# Nanobody variants against an Actinomycetes 2Fe-2S ferredoxin-type protein

A tryptophan on a helix is the most distinctive residue of this site on a 2Fe-2S ferredoxin-type domain-containing protein from Actinomycetes. Much of the remaining site consists of loops, which mix nonpolar and charged side chains. All structures and binding outcomes described here were computed, not measured.

Target sequence: MRVEPLGVTIEVSPGETLIEAAWREGFDWPTVCYGQAQCAVCHVRVLDGVENLAPPESEEGDAIRTLLGARAGRLGEIRLACRLEVTGGAVVEKRGVRRS

Starting nanobody: QVQLVESGGGLVQAGGSLRLSCAASGFTYDNYAIGWYRQAPGKQRELVAAIDWDDETLYADFVEGRFTISRGNAKNTVYLQMNSLSVEDTAVYYCATVERNPGGLPEQYWGQGTQVTVSS

Backbone model:
């Protein structure tokens, strides 16, 4: 998984979410709800490789609609890093990600 | 010890305004973000607004432009300005944060809450 604009690669293990992998690899990733899909602060825009992402469950989709509303449509495909699992290479955009 | 103290709650008539404050202290490291949640009786706790360390803000859809989250000059104080309040905004309001932990897993902390009651 590549993360822009920082330009880093984070290896997401099977069964691990993007935010968990980021924290494990020593990256700071914004959140308030600590990965419980209740705040959408962790949201990313998918730039490439959407076919290599596990489909969102209803909880994730509901949170995106409730918290981001119409902005989700203008931002392209939006996922929550706290629910995002990967099956192959992809690129996401998240401002505010930094190496600790 | 990280501590969060909410204040500014109270009773207000519909259409009125309140300003909530969250004073955070005791951090060893910076926080990722500070957020406001609310919980009405019989309902699940829900996010109202959040502000991260770069001052980017996020609001729940039900806020509809009525609330503004901001950070004070003290950096560890966060405000929620609530305007055009209605009975549906009646709830206990909590602030929460997640502390950065370089080399370890981040930790989450909650305040004890402040009651907001909106009467018609």
């Amino acid at each position: 998984m590549r993360v822009e604009p920082l330009g880093v690669t984070i290896e997401v293990s099977p069964g691990e979410t993007l935010i968990e992998a980021a924290w494990r690899e020593g990256f700071d990733w914004p959140t308030v709800c600590y990965g419980q899909a209740q705040c959408a602060v962790c949201h990313v825009r998918v730039l490439d490789g959407v076919e290599n992402l596990a489909p969102p469950e209803s909880e994730e989709g509901d949170a995106i609609r409730t918290l981001l509303g119409a902005r989700a449509g203008r931002l392209g495909e939006i996922r929550l890093a706290c629910r995002l699992e990967v099956t192959g290479g992809a690129v996401v955009e998240k401002r505010g990600v930094r190496r600790s | 010890q990280v501590q969060l103290v909410e204040s500014g709650g109270g009773l207000v008539q519909a259409g009125g305004s309140l300003r909530l404050s969250c004073a955070a202290s005791g951090f060893t490291y910076d926080n990722y973000a500070i957020g406001w949640y609310r919980q009405a009786p019989g309902k699940q706790r829900e996010l109202v607004a959040a502000i991260d360390w770069d001052d980017e803000t996020l609001y729940a859809d039900f806020v509809e432009g009525r609330f503004t989250i901001s950070r004070g000059n003290a950096k560890n104080t966060v405000y929620l300005q609530m305007n055009s309040l209605s009975v549906e905004d009646t709830a206990v309001y909590y602030c929460a944060t997640v502390e950065r932990n370089p080399g370890g897993l981040p930790e989450q902390y909650w305040g004890q809450g402040t009651q907001v009651t909106v009467s018609s």

Numbering is sequential along each chain and follows no antibody scheme. Each design was made from, and compared with, the best one so far, called the incumbent. All replacements were in the nanobody.

## 1. Gly35Val

Gly35Val added a branched side chain in CDR1, where glycine only grazed the target's Val32. Predicted affinity decreased, and the starting design stayed. The variant could not be placed reliably on the target, perhaps because valine needed more room than was available.

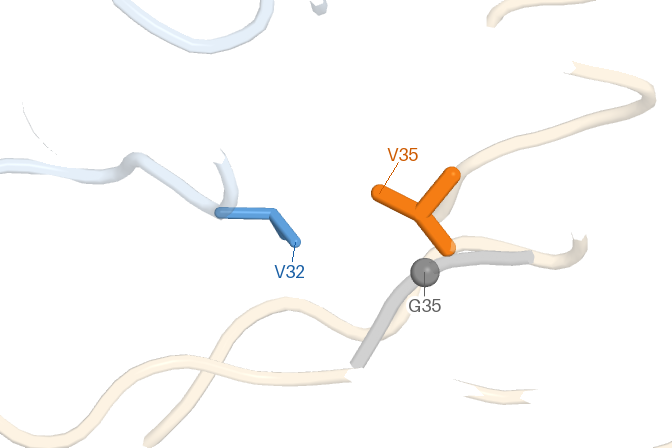
Gly35Val beside target Val32, with the old residue in gray, the new one in orange and the target in blue. Throughout, dashed lines are the polar contacts of just the one model drawn; the text counts only contacts that most of the models share.

## 2. Val98Leu/Arg100Glu

Val98Leu/Arg100Glu changed CDR3, where Val98 rested against target Thr31, Val32 and Tyr34, and Arg100 formed a salt bridge with target Asp28. The pair came out far behind in the prediction and was dropped. No dependable complex emerged. Repulsion between glutamate and Asp28 was plausible, but so was a poor fit of the larger leucine.

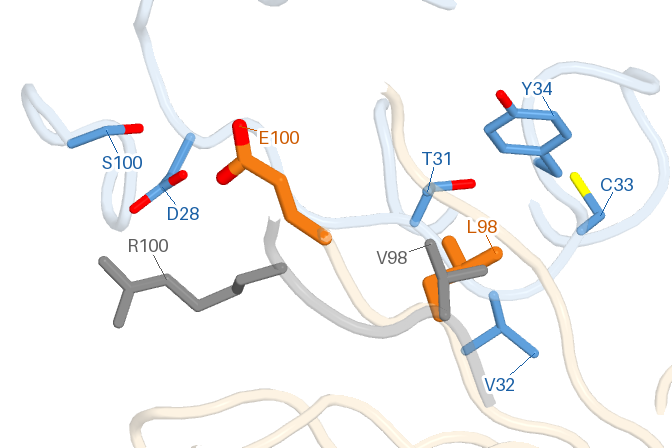
Val98Leu/Arg100Glu laid onto the earlier pose, near target Asp28, Thr31, Val32 and Tyr34.

## 3. Tyr32Phe/Ile34Ala/Leu58Gly

Before Tyr32Phe/Ile34Ala/Leu58Gly, Tyr32 in CDR1 contacted target Trp23, Asp28 and Pro30, while Ile34 brushed target Val32. Leu58 in CDR2 lay against target Ala40 and Leu68. The combination was expected to reduce affinity and was not kept. Its binding geometry was uncertain. Losing the leucine's nonpolar contact may have mattered, as may trimming an isoleucine that probably supported the nanobody's core.

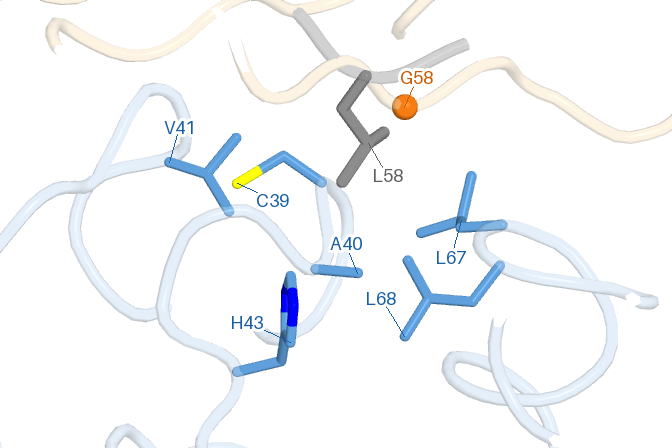
Leu58Gly among target Ala40, Val41, Leu67 and Leu68.

## 4. Ala33Asp/Arg100Asn

Ala33Asp/Arg100Asn replaced a CDR1 alanine in light contact with target Thr31 and Val32, and the arginine paired with target Asp28. Predicted affinity was essentially unchanged, so the incumbent remained.

Asp33 met target Pro30 and hydrogen-bonded to the backbone of target Thr31. Asn100 hydrogen-bonded to the target's Asp28, Ser100 and Phe27 backbone, and the nanobody's Trp53 gained a bond to the backbone of target Gly96. These contacts may have offset the lost salt bridge.

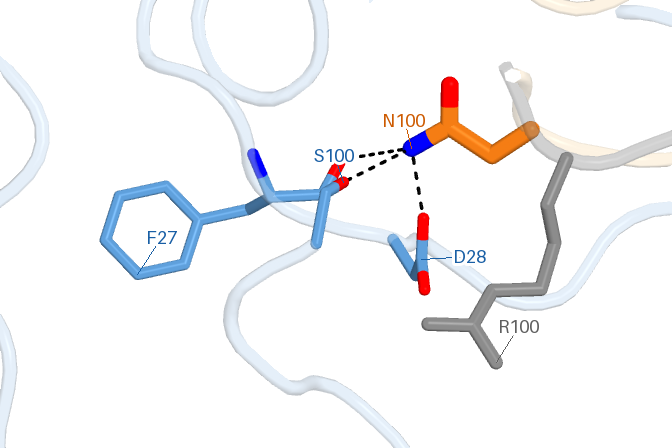
Arg100Asn with target Phe27, Asp28 and Ser100.

## 5. Asp54Thr/Arg100Phe

Asp54Thr/Arg100Phe exchanged charged residues for neutral ones: Asp54 in CDR2 had formed a salt bridge with target Arg98, and Arg100 with target Asp28. The result was a large predicted gain and a new incumbent.

Phe100 settled against target Trp23 and Asp28, Thr54 skimmed target Arg95 and Gly96, and the nanobody's Trp53 gained a hydrogen bond to the Gly96 backbone. Covering a tryptophan with an aromatic ring may have been worth more than salt bridges that compete with water, although this design did not separate the two replacements.

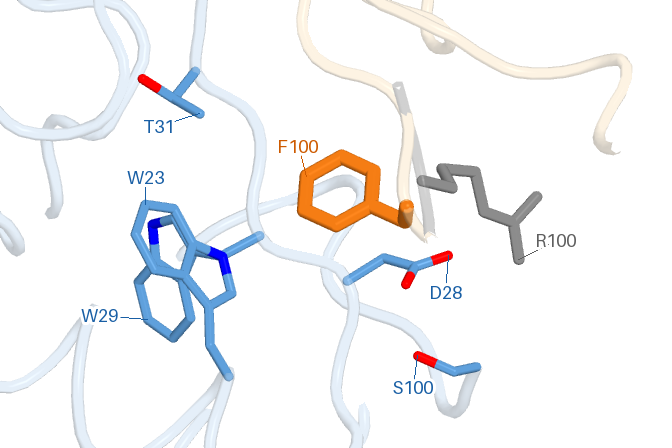
Arg100Phe with target Trp23, Asp28 and Trp29.

## 6. Gly35Tyr

Gly35Tyr put an aromatic ring where glycine made only faint contact with target Val32. It was predicted to be highly damaging, and design 5 stood. No reliable arrangement of the two proteins was found, consistent with crowding at this position.

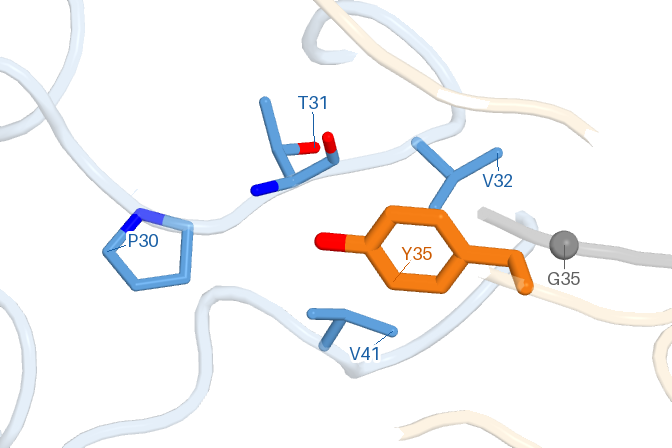
Gly35Tyr near target Pro30, Thr31, Val32 and Val41.

## 7. Val98Ala

Val98Ala shortened the CDR3 side chain that sat against target Thr31, Val32 and Tyr34. It came out behind in the prediction, so valine stayed. Alanine reached only Tyr34, which suggested that valine's methyl groups filled useful space along this target loop.

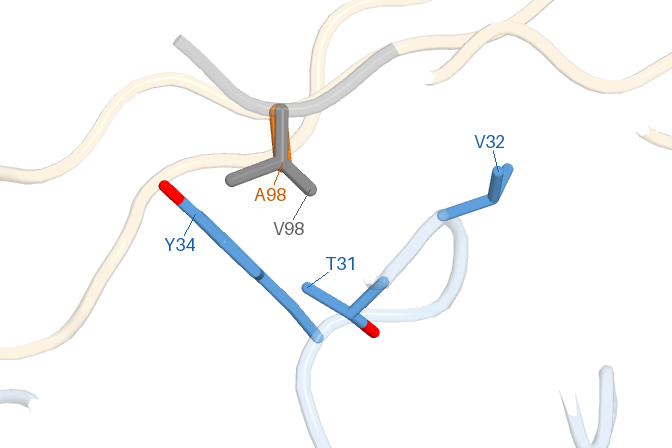
Val98Ala facing target Thr31, Val32 and Tyr34.

## 8. Trp53Arg/Thr57Asn

Trp53Arg/Thr57Asn altered CDR2. Trp53 spanned target Asp28, Trp29, Pro30, Gly96 and Arg98, and the backbone of Thr57 hydrogen-bonded to target Arg71. Predicted affinity decreased sharply, and neither replacement was kept.

Arg53 retained the hydrogen bond to Gly96 but lost the Asp28 to Pro30 stretch and brought positive charge close to Arg98. Asn57 scarcely reached Arg71. Lost packing and repulsion probably outweighed the new contacts of the nanobody's Phe100 with target Gly26 and Ser100.

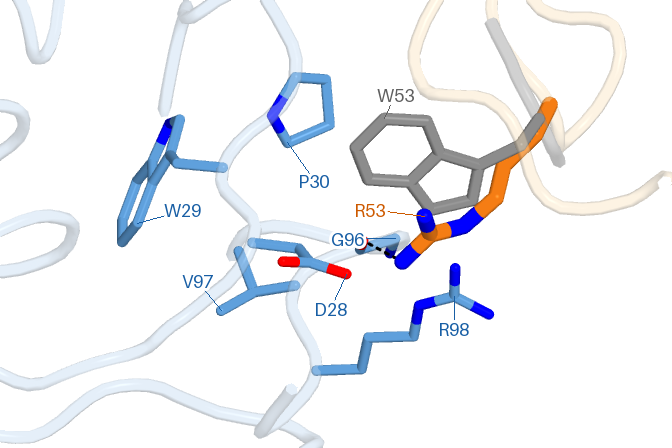
Trp53Arg with target Asp28, Trp29, Pro30, Gly96 and Arg98.

## 9. Asn31Trp/Asp52Ile

Asn31Trp/Asp52Ile made two polar positions hydrophobic. The backbone of Asn31 in CDR1 hydrogen-bonded to target Arg98, and Asp52 in CDR2 lay just within reach of target Pro30 and Val41. A predicted loss left the incumbent in place.

Trp31 found no lasting partner. Ile52 leaned on Pro30 and the nanobody's Tyr32 engaged target Asp28 and Trp29, while its Trp53 lost contact with those same residues. The new packing seemed to come at the expense of Trp53.

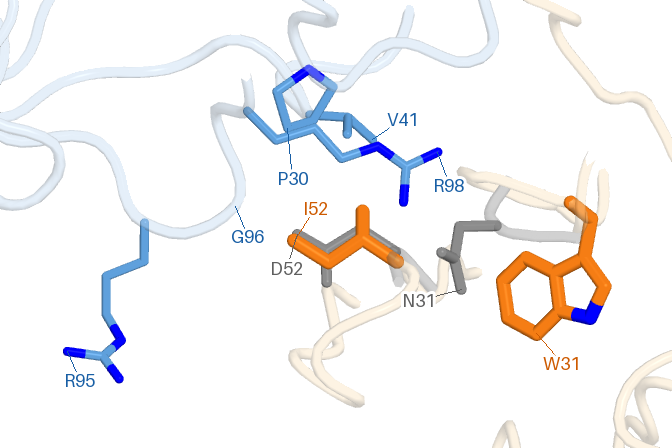
Asn31Trp/Asp52Ile near target Pro30, Val41 and Arg98.

## 10. Glu56Arg/Leu58Ile

Glu56Arg/Leu58Ile reversed a CDR2 charge that paired with target Arg71 and reshaped the side chain touching target Ala40 and Leu68. This design fell far behind in the prediction and was discarded. It gave no trustworthy structure. An arginine facing Arg71 was a likely source of repulsion, though isoleucine's different branching could also have contributed.

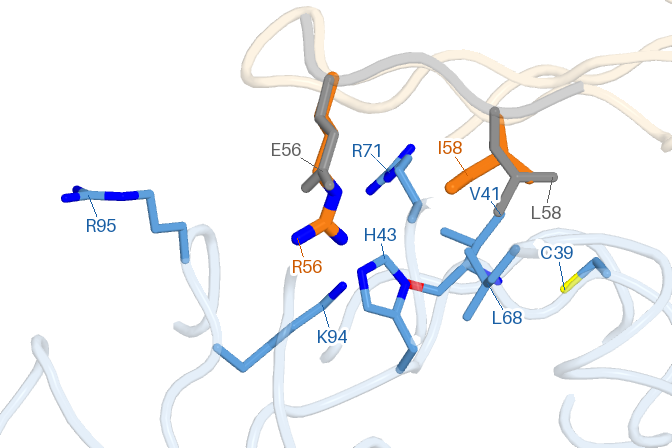
Glu56Arg/Leu58Ile laid onto the earlier pose, near target Val41, Leu68, Arg71 and Lys94.

## 11. Thr57Gly/Tyr59Arg

Thr57Gly/Tyr59Arg replaced the CDR2 threonine whose backbone bonded to target Arg71, and a tyrosine that brushed target Leu67. The pair was expected to reduce affinity and was set aside. Gly57 had no persistent contact, and the backbone of Arg59 bonded to Arg71 instead. A looser backbone or added positive charge near that arginine might have been responsible.

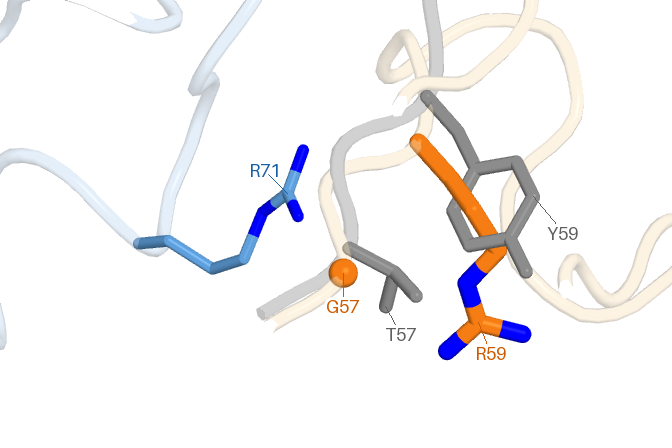
Thr57Gly/Tyr59Arg beside target Arg71.

## 12. Ala50Trp/Trp53Gln

Ala50Trp/Trp53Gln effectively moved a tryptophan within CDR2. Ala50 had lightly touched target Val32 and Val41, while Trp53 bridged the target loops carrying Pro30 and Gly96. The predicted loss was large, and design 5 remained the incumbent.

Trp50 contacted target Cys39 and Val41, with a hydrogen bond to the Cys39 backbone, while Gln53 kept only Pro30 and Gly96. The nanobody's Leu47, Leu58 and Asp61 lost their respective contacts with target Leu67, Ala40 and Thr66, suggesting that the whole interface had shifted.

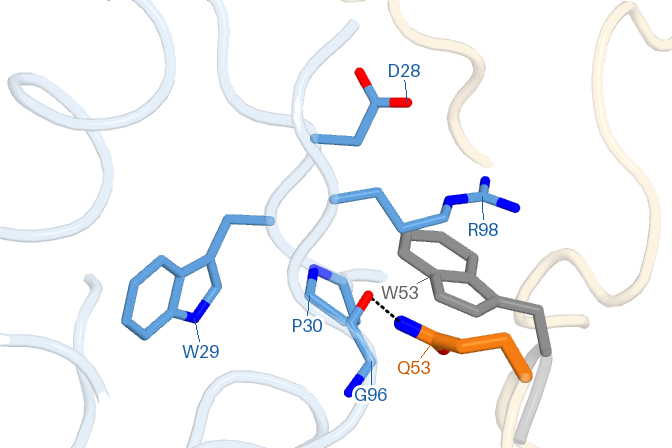
Trp53Gln with target Asp28, Trp29, Pro30, Gly96 and Arg98.

## 13. Ala33Pro/Phe100Arg

Ala33Pro/Phe100Arg changed the alanine bordering target Thr31 and Val32, and the phenylalanine lying against target Trp23 and Asp28. Predicted affinity decreased, so both old residues stayed.

Pro33 fitted more closely against Thr31 and Val32. Arg100 touched target Gly26 and Asp28 and hydrogen-bonded to the target's Ser100 and Trp23 backbone, while the nanobody's Leu47 lost target Leu67. The result fitted a preference for aromatic packing at Trp23, although proline may have shared the cost.

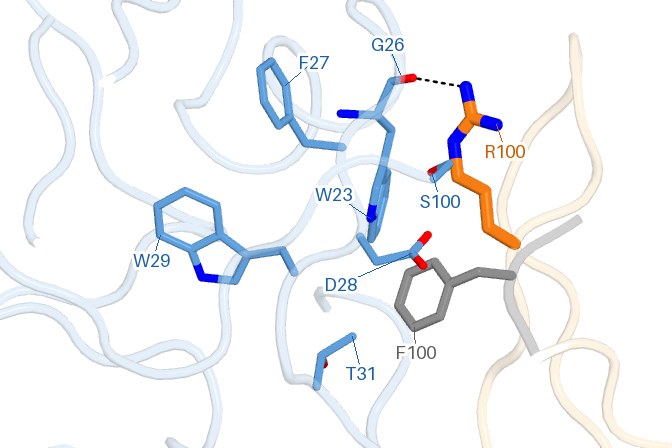
Phe100Arg with target Trp23, Gly26, Asp28 and Ser100.

## 14. Tyr32Leu/Glu56Asp

Tyr32Leu/Glu56Asp replaced a tyrosine that had no stable target contact in the incumbent and shortened the acid paired with target Arg71. It came out ahead in the prediction and became the incumbent. Asp56 kept the salt bridge and Leu32 made no lasting contact, so the contacts did not explain the gain.

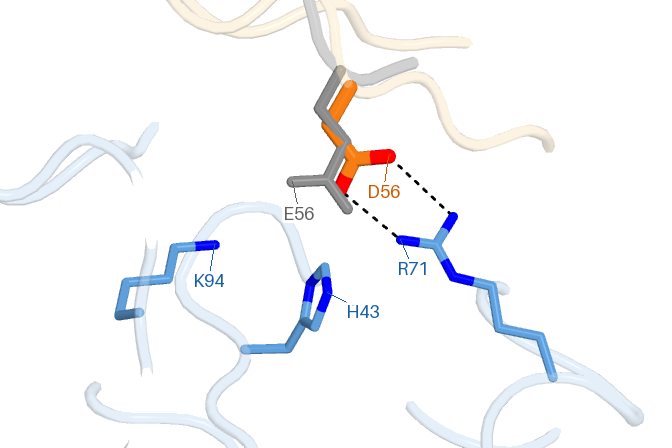
Glu56Asp near target His43, Arg71 and Lys94.

## 15. Asn31Asp/Thr54Asp/Glu99Tyr

Of the residues changed by Asn31Asp/Thr54Asp/Glu99Tyr, only Thr54 consistently touched the target in the incumbent, at Arg95. The combination was predicted to be advantageous, and all three replacements were carried forward.

Asp31 formed a salt bridge with target Arg98, Asp54 hydrogen-bonded to the backbone of target Gly96, and Tyr99 in CDR3 had no steady partner. The new charge pair was a plausible contributor, but its effect was not isolated.

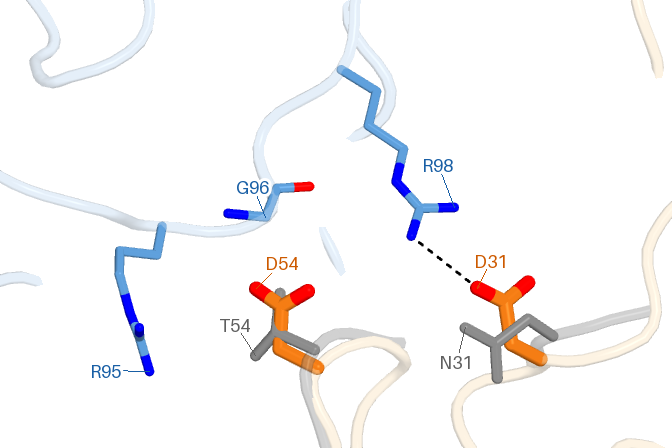
Asn31Asp/Thr54Asp with target Arg95, Gly96 and Arg98.

## 16. Ile34Glu/Trp53Lys

Ile34Glu/Trp53Lys introduced charges where Ile34 grazed target Val32 and Trp53 covered target Asp28 to Pro30, Gly96 and Arg98. It was predicted to be damaging, and design 15 stood.

Glu34 still only grazed Val32. Lys53 kept the Gly96 hydrogen bond but lacked the ring's packing and sat near the like charge of Arg98. The nanobody's Asp31, Asp54 and Asp61 lost their respective bonds to target Arg98, Gly96 and Thr66. Lysine probably suited this spot poorly, and glutamate may also have disturbed the nanobody's core.

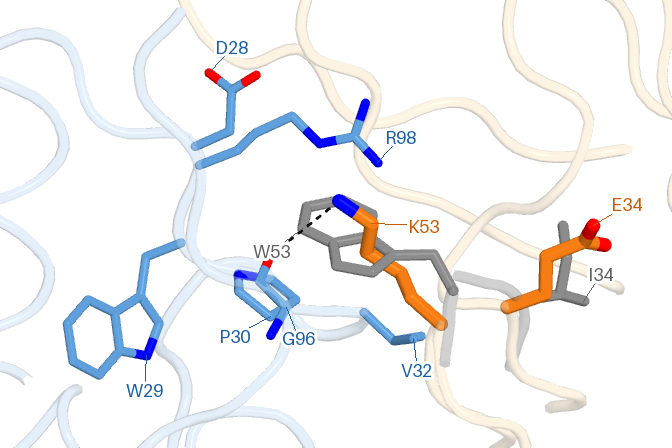
Ile34Glu/Trp53Lys near target Pro30, Val32, Gly96 and Arg98.

## 17. Asp54Thr

Asp54Thr, this time alone, replaced the aspartate that hydrogen-bonded to the backbone of target Gly96. Predicted affinity increased, making this the incumbent. Thr54 rested against target Arg95, and a small neutral residue may have been cheaper to shield from water than a carboxylate. By inference, design 15 had advanced through one or both of its other replacements, despite Thr54Asp.

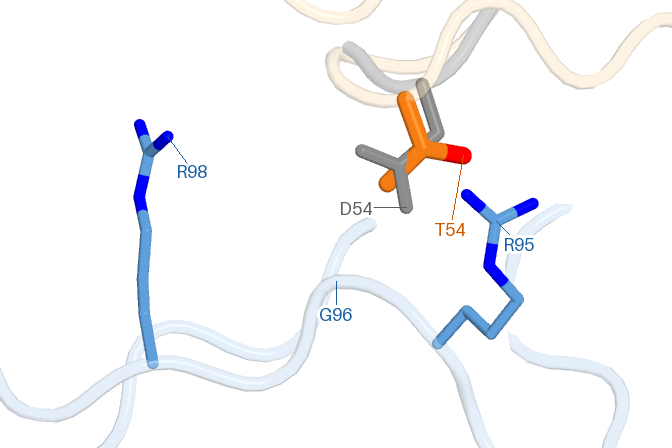
Asp54Thr beside target Arg95, Gly96 and Arg98.

## 18. Gly35Trp/Leu58Glu/Pro106Trp

Gly35Trp/Leu58Glu/Pro106Trp involved every CDR. Gly35 bordered target Val32, and Leu58 nestled against target Ala40, Val41 and Leu68. Pro106 contacted target Trp23 and Tyr34, with its backbone hydrogen-bonded to the latter. A steep predicted loss ruled the design out. No credible complex was obtained, and bulk at position 35, a charge on a nonpolar patch and loss of the proline were all possible causes.

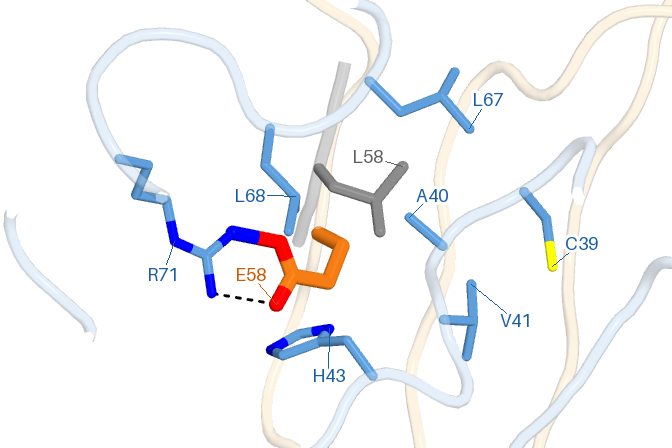
Leu58Glu among target Ala40, Val41, Leu68 and Arg71.

## 19. Gly35Met

Gly35Met placed a flexible, unbranched side chain where glycine skirted target Val32. It was expected to reduce affinity greatly, and the incumbent held. The binding mode was unresolved, but flexibility apparently did not make up for the added volume.

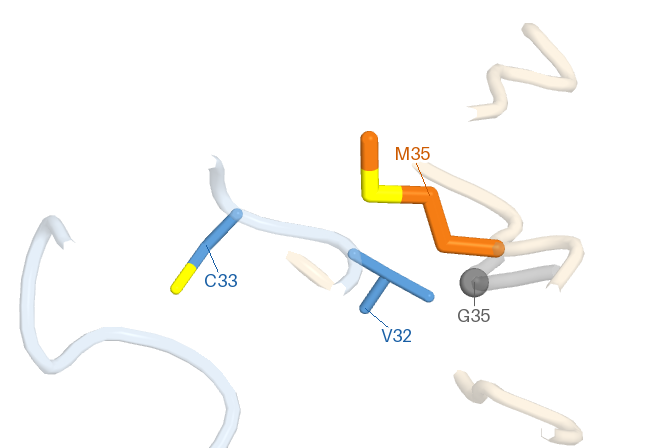
Gly35Met near target Val32 and Cys33.

## The best design and what the predictions favored

Design 17 was the best overall and came out far ahead of the start in the prediction, with a confidently modelled interface. It differed from the start by Asn31Asp/Tyr32Leu/Asp54Thr/Glu56Asp/Glu99Tyr/Arg100Phe.

Final nanobody: QVQLVESGGGLVQAGGSLRLSCAASGFTYDDLAIGWYRQAPGKQRELVAAIDWTDDTLYADFVEGRFTISRGNAKNTVYLQMNSLSVEDTAVYYCATVYFNPGGLPEQYWGQGTQVTVSS

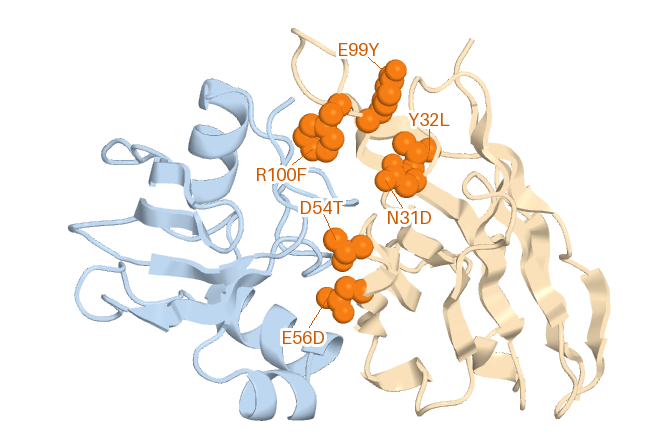
The final complex, with the target in pale blue, the nanobody in pale orange and side chains that differ from the start as orange spheres.

The predictions favored a binder with well-fitted aromatic and nonpolar side chains. Its Trp53 bridged the target's Pro30 and Gly96 loops, Phe100 and Pro106 covered target Trp23, Val98 filled the space by target Thr31, Val32 and Tyr34, and Leu58 met target Ala40, Val41 and Leu68. Of these, only Val98 was tested alone. The nanobody's Tyr37, Leu47, Asp61 and Gln108 added packing or hydrogen bonds but were never varied.

Around those contacts, the favored designs had acids at binder positions 31 and 56, facing target Arg98 and Arg71, and a backbone bond from Thr57 to that same Arg71. More negative charge was not always preferred, since threonine beat aspartate at position 54.

The clearest thing to avoid was a larger residue at binder position 35, where valine, tyrosine and methionine each lowered predicted affinity. The predictions also disfavored shrinking Val98, and every combination that replaced Trp53 or Leu58 or set a positive charge beside the target's arginines.